Biochemist: This site on DNA topoisomerase I from the Microgenomates group is a stretch of greasy helices with charges along its edge. How does a 66-residue minibinder cover so much hydrocarbon while suiting the polar rim?

The target is: MSQVRVESSFTDSQKVACFAKIISTIIETGYGEGLDVEYSNRWTNFNNIRQMTELKTAKYTFVGPLTVGAILGKANKSQIDALSKLGLLIGLAFQIQDDILGVFGKEKVVGKSVLGDLREGKNTLLIHKTKEMLSGKKREELARIWGKKNAGNRDLKRVQKLIINSGALFWAENEKAKLVKSAKVYIKSITRDNDLQSSFSELADFVITRDK

The starting binder is: MSSRREELAEFFEELAERIEGGDEEDLDDAEKVIKVLAKFFYDFDPEEYDLWLGLALFVFRFIPKD

Computed backbone of the complex, before any changes:
């Protein structure tokens, strides 16, 4: 199962720490995937979707690799903690950007259909915020469209209008920017090298300005 | 899914190329270890694997060399 025999100059302590980090990431991702399954069977509130996204996506995609690289690079505990916090925040921002692109992105640029999330009924932060901000018949209308397996471009345009008119798109644009700003606070705790600080800042900004 | 992460991976590769650093032998060793860890614990398609690898190597290369 595990390929633990790898020729390297890294210490056993480093290898054990990396393995422990990977194991904890797998456990947390598993909890997040379990929540995703549960929430696909019943609607839930926005905060539950945020928790799910932190576990399922942010820790797996960003915190894991950033901290593994840091451990192998002999980062101290303070640097690893700062990388974890930065990774969690940019991972949430990354997912909000993906949610926006998945509904509002242009197929030429994104390289795939923008009907996928809609047809799947994906538990996105954007759609759950939209549900929270809508009421009455508009909320019921969203529920009928989101997850419709044969949804077409008319359905997509209606969902887009519901998201915009609810204010959820405006919220999402502001929230991803706030998350990146908050993440940048930790850069000084990661490195004092100005060029490296700029590199982390560019990565954080790119997470939310990318077209795909 | 993979196309959304591909742009980020390409950006990371560009950023790493602009910032010289790291002993070539140490980078080779880190890549080997990270590949084993990444492949074992994530159901990767190639683009998710490349993103994971690139982020880990980016931090490895530069954090301790302030």
């Amino acid at each position: 199962m595990s390929q633990v025999r790898v020729e390297s100059s890294f210490t056993d302590s480093q290898k054990v720490a990396c393995f422990a980090k990977i194991i904890s990431t797998i456990i947390e991702t598993g909890y997040g995937e379990g929540l995703d399954v549960e929430y696909s069977n019943r609607w839930t509130n926005f905060n539950n979707i945020r928790q799910m996204t932190e576990l399922k996506t942010a820790k797996y995609t960003f915190v894991g690799p950033l901290t593994v690289g840091a451990i192998l690079g002999k980062a101290n505990k303070s640097q690893i903690d700062a990388l974890s916090k930065l990774g969690l925040l940019i991972g949430l921002a990354f997912q909000i950007q993906d949610d926006i692109l998945g509904v509002f992105g242009k197929e030429k640029v994104v390289g795939k259909s923008v009907l996928g999330d809609l047809r799947e009924g994906k538990n996105t932060l954007l759609i759950h915020k939209t549900k929270e901000m809508l009421s009455g018949k508009k909320r019921e209308e969203l529920a009928r469209i989101w997850g419709k397996k044969n949804a077409g471009n008319r359905d997509l345009k209606r969902v887009q209008k519901l998201i915009i008119n609810s204010g959820a798109l405006f919220w999402a644009e502001n929230e991803k920017a706030k998350l990146v700003k908050s993440a940048k606070v930790y850069i000084k705790s990661i490195t004092r090298d100005n060029d490296l600080q700029s590199s982390f800042s560019e990565l954080a900004d790119f997470v939310i300005t990318r077209d795909k | 899914m993979s196309s959304r992460r591909e742009e980020l991976a390409e950006f990371f590769e560009e950023l790493a190329e602009r910032i010289e650093g790291g002993d070539e032998e140490d980078l080779d060793d880190a890549e080997k270890v990270i590949k084993v860890l990444a492949k074992f614990f994530y159901d990767f398609d190639p683009e998710e694997y490349d993103l994971w690898l690139g982020l880990a190597l980016f931090v490895f290369r530069f954090i301790p060399k302030d």

Structural biologist: It lays three helices across the site. All the structures and outcomes here are computed predictions, with no binding measurements behind them. Each candidate carries a swap in the binder and is compared with the baseline, the best design so far.

Biochemist: Would you expect V59F to help the binder engage?

Structural biologist: No, it is predicted to hinder engagement. Binder V59, on helix 3, nestles among target L66, G69, A70, L83 and F200. With phenylalanine, no reliable binding arrangement emerges, probably because the ring is too large for that hollow. Valine stays.

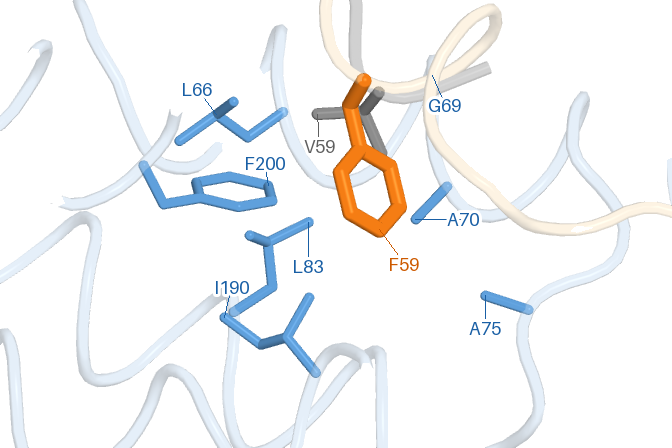
V59F is shown with the old side chain in gray, the new one in orange, and target residues including L66, G69, A70 and L83 in blue. Each close-up shows one of several predicted models, with close polar atoms joined by dashes; a bond that most other predictions lack is treated as absent in the text.

Biochemist: How does W52I change binding?

Structural biologist: It erodes predicted binding. Binder W52, also on helix 3, lies against target I22, G64, P65 and V68, whereas the isoleucine candidate cannot be placed with confidence. A short, branched chain may be a poor substitute for a flat ring here.

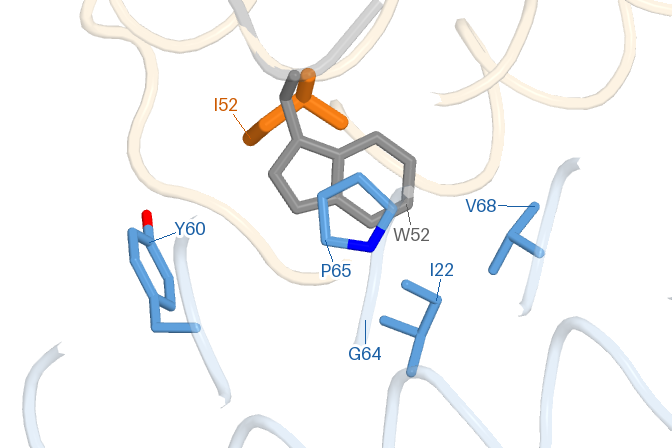
W52I is shown with target I22, Y60, G64, P65 and V68.

Biochemist: Would L15I help or hurt?

Structural biologist: Neither, really, in the prediction. On binder helix 1, either isomer only grazes target S199 and E202, so moving the branch probably matters little. Binder R4 and E7 lose touch with target K212 at no evident cost. The baseline stands.

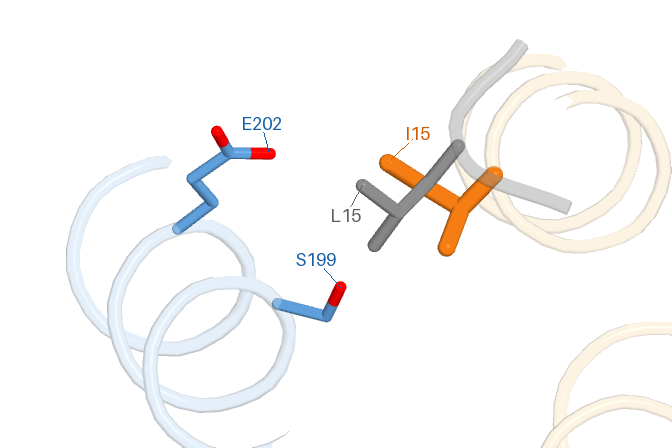
L15I is shown beside target S199 and E202.

Biochemist: What about V59Y? Is it worth it?

Structural biologist: Probably not; binding is predicted to fall. Valine's fit around target G69 and A70 gives way to an uncertain placement. Like phenylalanine, tyrosine seems too bulky, and it also brings a hydroxyl to a nonpolar pocket.

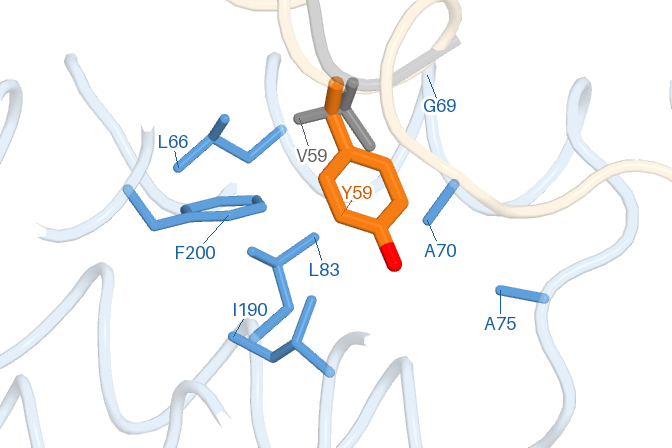
V59Y is shown among target L66, G69, A70, L83 and F200.

Biochemist: Tell me what F62V does to the interaction.

Structural biologist: It tightens the modelled interaction. Binder F62, at the end of helix 3, rests on target L196. Valine keeps that contact and adds target F200, while binder K65 now meets target G73. The smaller side chain may let the helix end settle more snugly. This candidate becomes the baseline.

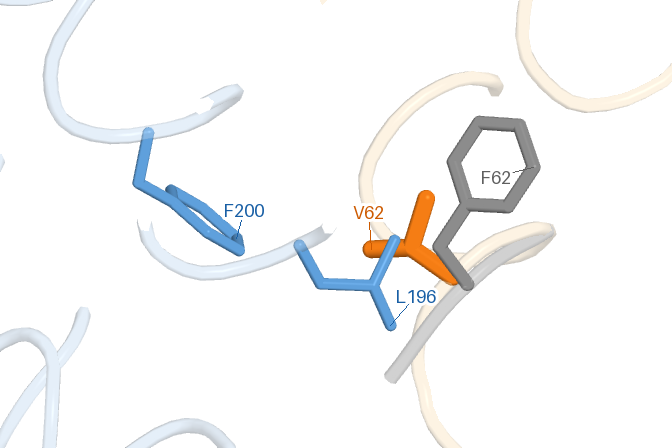
F62V is shown against target L196 and F200.

Biochemist: Should R4Q improve engagement?

Structural biologist: No, predicted engagement seems unaffected. Binder R4, on helix 1, forms a salt bridge with target D98 and a hydrogen bond to the backbone of target V207. Glutamine retains only the packing against target F94 and L101. It also removes a positive charge near target R210, which might offset the losses. We keep arginine.

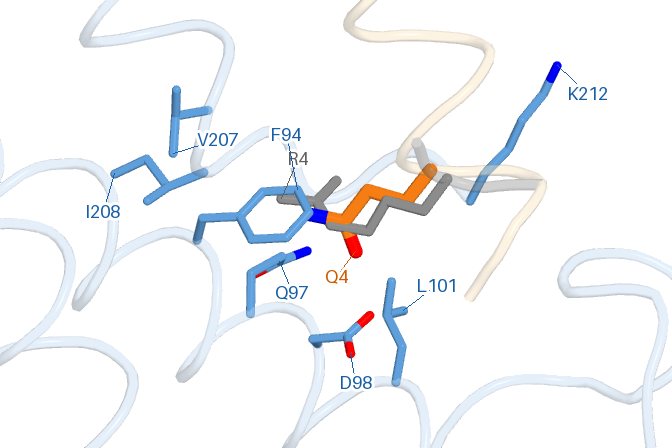
R4Q is shown with target F94, Q97, D98, L101 and V207.

Biochemist: Briefly, how does I63R change binding?

Structural biologist: It is expected to erode binding severely. Binder I63, in the loop after helix 3, covers target G73 and A75. Arginine leaves no dependable picture of the complex, perhaps because those small residues offer little to compensate for burying a charge.

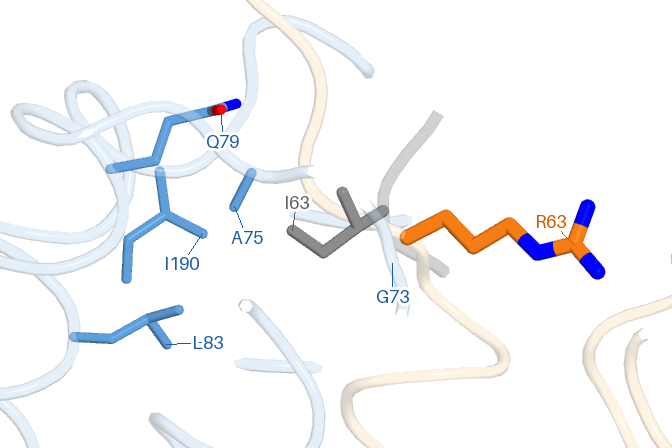
I63R is shown near target G73, A75, Q79, L83 and I190.

Biochemist: Does W52F help or hurt?

Structural biologist: It is predicted to help a great deal. In the baseline, the tryptophan touches target P65 and V68; phenylalanine holds both and reaches target I22 too. Binder L15, D29 and F41 gain contacts with target L203, F10 and I23, respectively, though binder V59 loses target F200. Taken with W52I, this suggests that the spot prefers an aromatic ring, and a compact one. W52F joins F62V in the baseline.

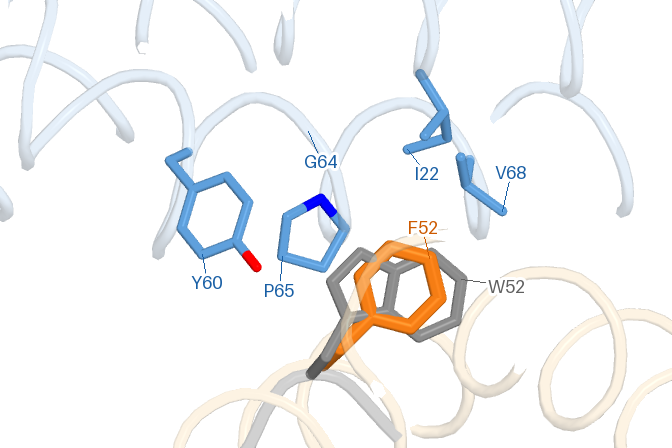
W52F is shown with target I22, Y60, G64, P65 and V68.

Biochemist: Is M1H worth making?

Structural biologist: Not for binding; no real change is expected. The binder's first residue trades packing against target D98 and L101 for a hydrogen bond to target K112. Binder R4 gains packing with target D98, while binder D29 loses some contact with target S8 and S9. These exchanges seem to balance, and methionine stays.

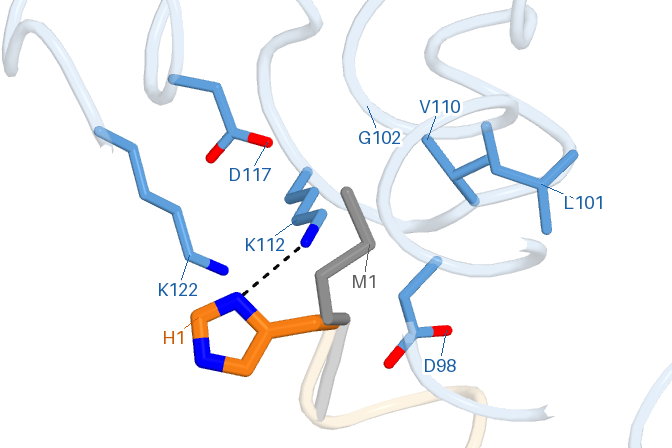
M1H is shown near target D98, L101 and K112.

Biochemist: What does R5E do to the interaction?

Structural biologist: Nothing notable; the modelled interaction holds. Binder R5, on helix 1, leans on target F94 and pairs with target D98, while glutamate finds no lasting partner. Binder R4 picks up packing against that same aspartate, but other contacts drop away, so the contacts don't fully explain the tolerance. The baseline is unchanged.

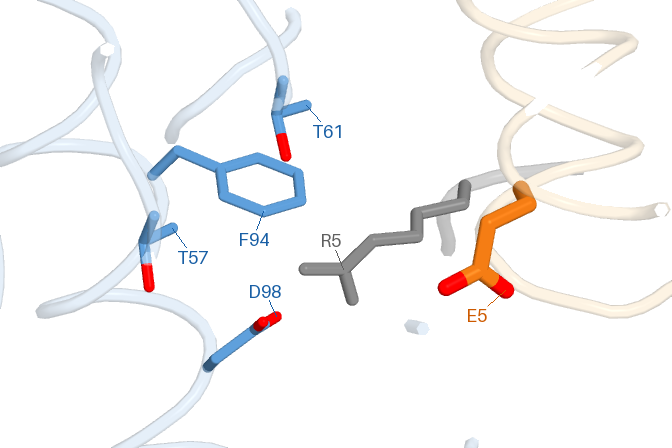
R5E is shown with target T57, T61, F94 and D98.

Biochemist: Would you expect D29Q to help?

Structural biologist: No, computed engagement is about the same. Binder D29, on helix 2, hydrogen-bonds to target S9 and touches S8 and F10 in the same loop. Glutamine gives up those bonds and lies against target V6 and F10. Hydrogen bonds at an edge compete with water, which may make them cheap to lose. Aspartate remains.

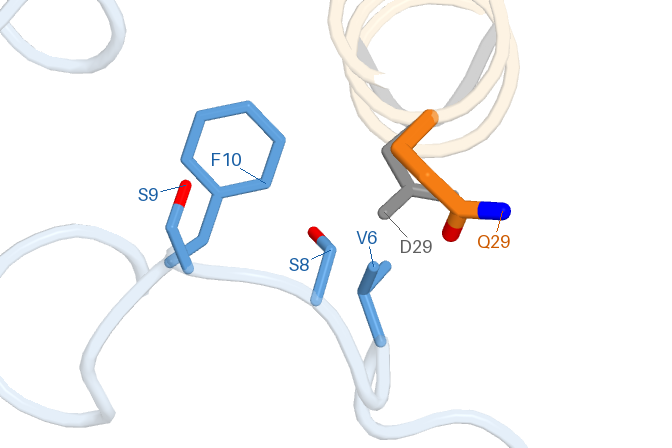
D29Q is shown beside target V6, S8, S9 and F10.

Biochemist: Explain how A56S changes binding.

Structural biologist: It leaves predicted binding as is. Binder A56, on helix 3, sits against target P65, and serine hydrogen-bonds to that proline's backbone. The bond may only repay the cost of stripping water from the hydroxyl. We keep alanine.

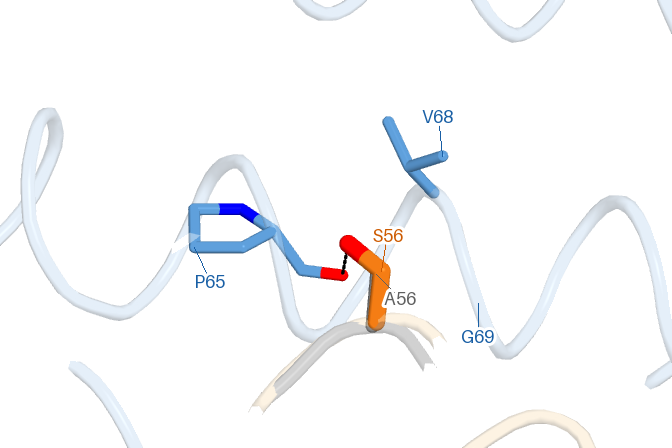
A56S is shown with target P65, V68 and G69.

Biochemist: Would V59L help or hurt the interaction?

Structural biologist: Hurt, and badly, according to the prediction. Leucine keeps valine's contacts with target L66, G69 and L83, but exchanges target A70 for F200. That alone hardly explains so large a drop. Since phenylalanine, tyrosine and leucine are all bigger than valine and all fare worse, I infer a tight size limit.

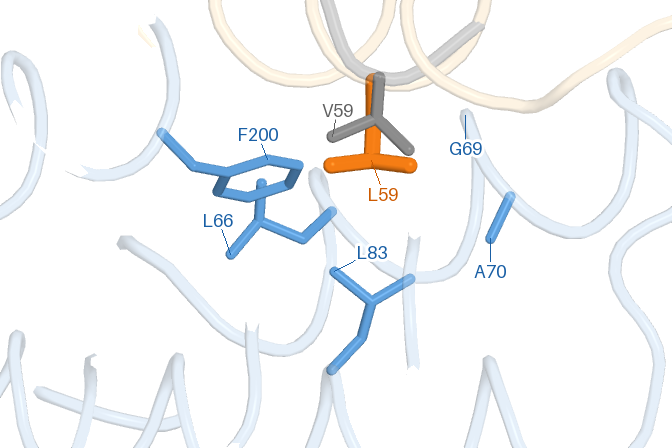
V59L is shown among target L66, G69, A70, L83 and F200.

Biochemist: And I63D, is that worthwhile?

Structural biologist: Probably not; binding is predicted to fall steeply. Where isoleucine covers target G73 and A75, aspartate yields no trustworthy docking. Both signs of charge now fare poorly, suggesting that this loop position needs a nonpolar side chain.

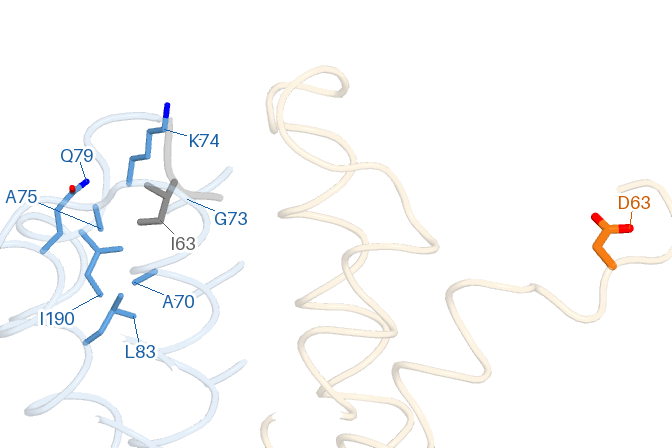
I63D is laid onto the earlier design's pose, near target A70, G73, K74 and A75.

Biochemist: Say what F58D does to the interaction.

Structural biologist: It greatly loosens the predicted interaction. Binder F58, on helix 3, presses against target S199, F200 and L203, and with aspartate the binder's position becomes uncertain. Losing the ring and setting a carboxylate against a largely oily surface could both contribute.

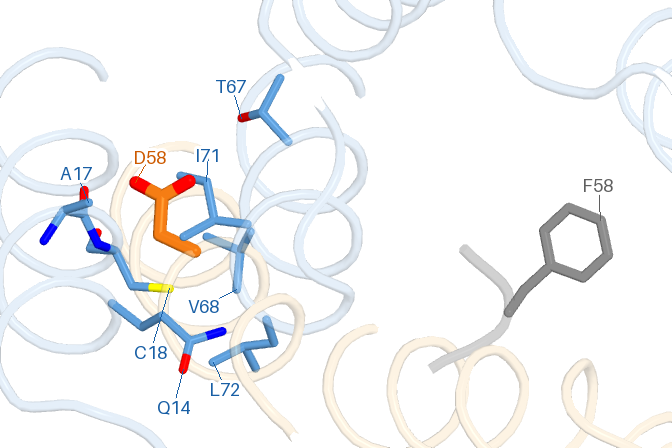
F58D is laid onto the earlier design's pose, with target Q14, C18, V68 and L72 among the residues drawn.

Biochemist: Do you expect R18L to aid engagement?

Structural biologist: No, engagement looks unaffected in the prediction. Binder R18, on helix 1, makes a salt bridge with target E202, and leucine has no persistent contact. That bridge may be worth little in water, or new contacts from binder R4 to target F94 and D98 may compensate. The swap is not carried forward.

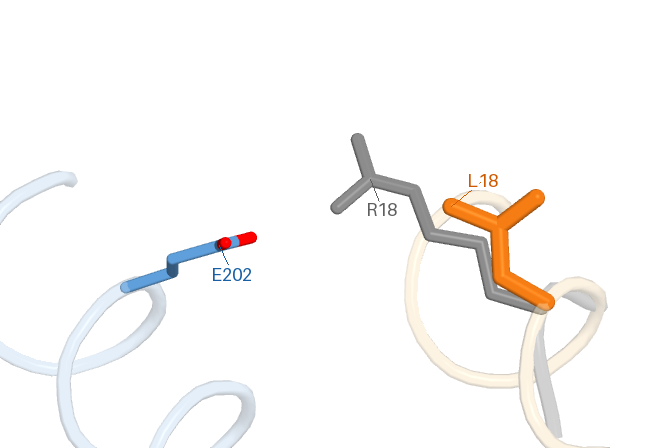
R18L is shown beside target E202.

Biochemist: How does L55A change binding?

Structural biologist: It boosts predicted binding greatly. Binder L55, on helix 3, touches target F62, P65 and L66, while alanine reaches only P65. Meanwhile, binder F12 gains target L66, and binder F11 takes over target L203 from binder L15 and F58. Trimming the leucine may give the rings of helix 1 room to seat themselves. This swap enters the baseline.

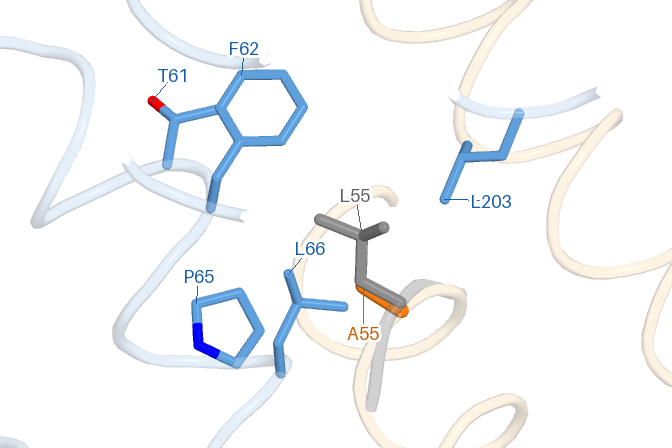
L55A is shown with target T61, F62, P65, L66 and L203.

Biochemist: Which design comes out best overall?

Structural biologist: W52F/L55A/F62V. It is predicted to bind far better than the start, and its interface is modelled with confidence.

Its sequence is: MSSRREELAEFFEELAERIEGGDEEDLDDAEKVIKVLAKFFYDFDPEEYDLFLGAALFVFRVIPKD

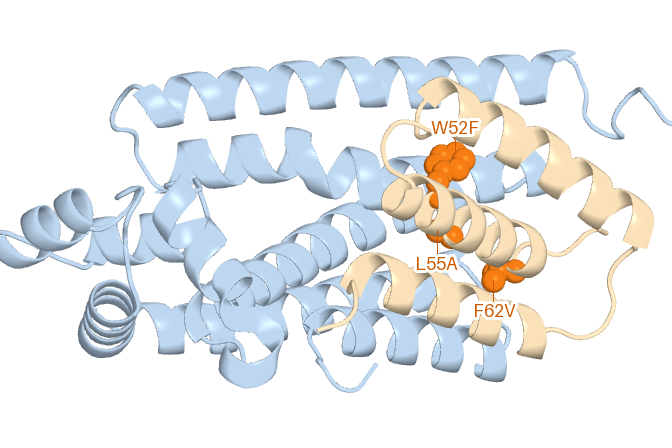
The final complex is shown with the target in pale blue, the binder in pale orange and the W52F/L55A/F62V side chains as orange spheres.

Biochemist: So what does this target want from a binder?

Structural biologist: The predictions favor a nonpolar face on helix 3 with carefully sized side chains; every retained swap makes one smaller. They favor a compact aromatic at binder position 52 against target I22, P65 and V68, small residues at binder 55 and 56 over that proline, and valines at binder 59 and 62. Binder F58 and I63 are best left hydrophobic.

On either side, binder L8, F11 and F12 cover the patch around target L203 and F206, while binder V33, L37 and F41 cover target F10, F19 and I22, though no swap probes those positions. The rim, at binder 1, 4, 5, 18 and 29, tolerates the swaps tried without any predicted gain. The things to avoid are extra bulk at binder 55 or 59, losing the ring at 52, aspartate at 58 and either charge at 63.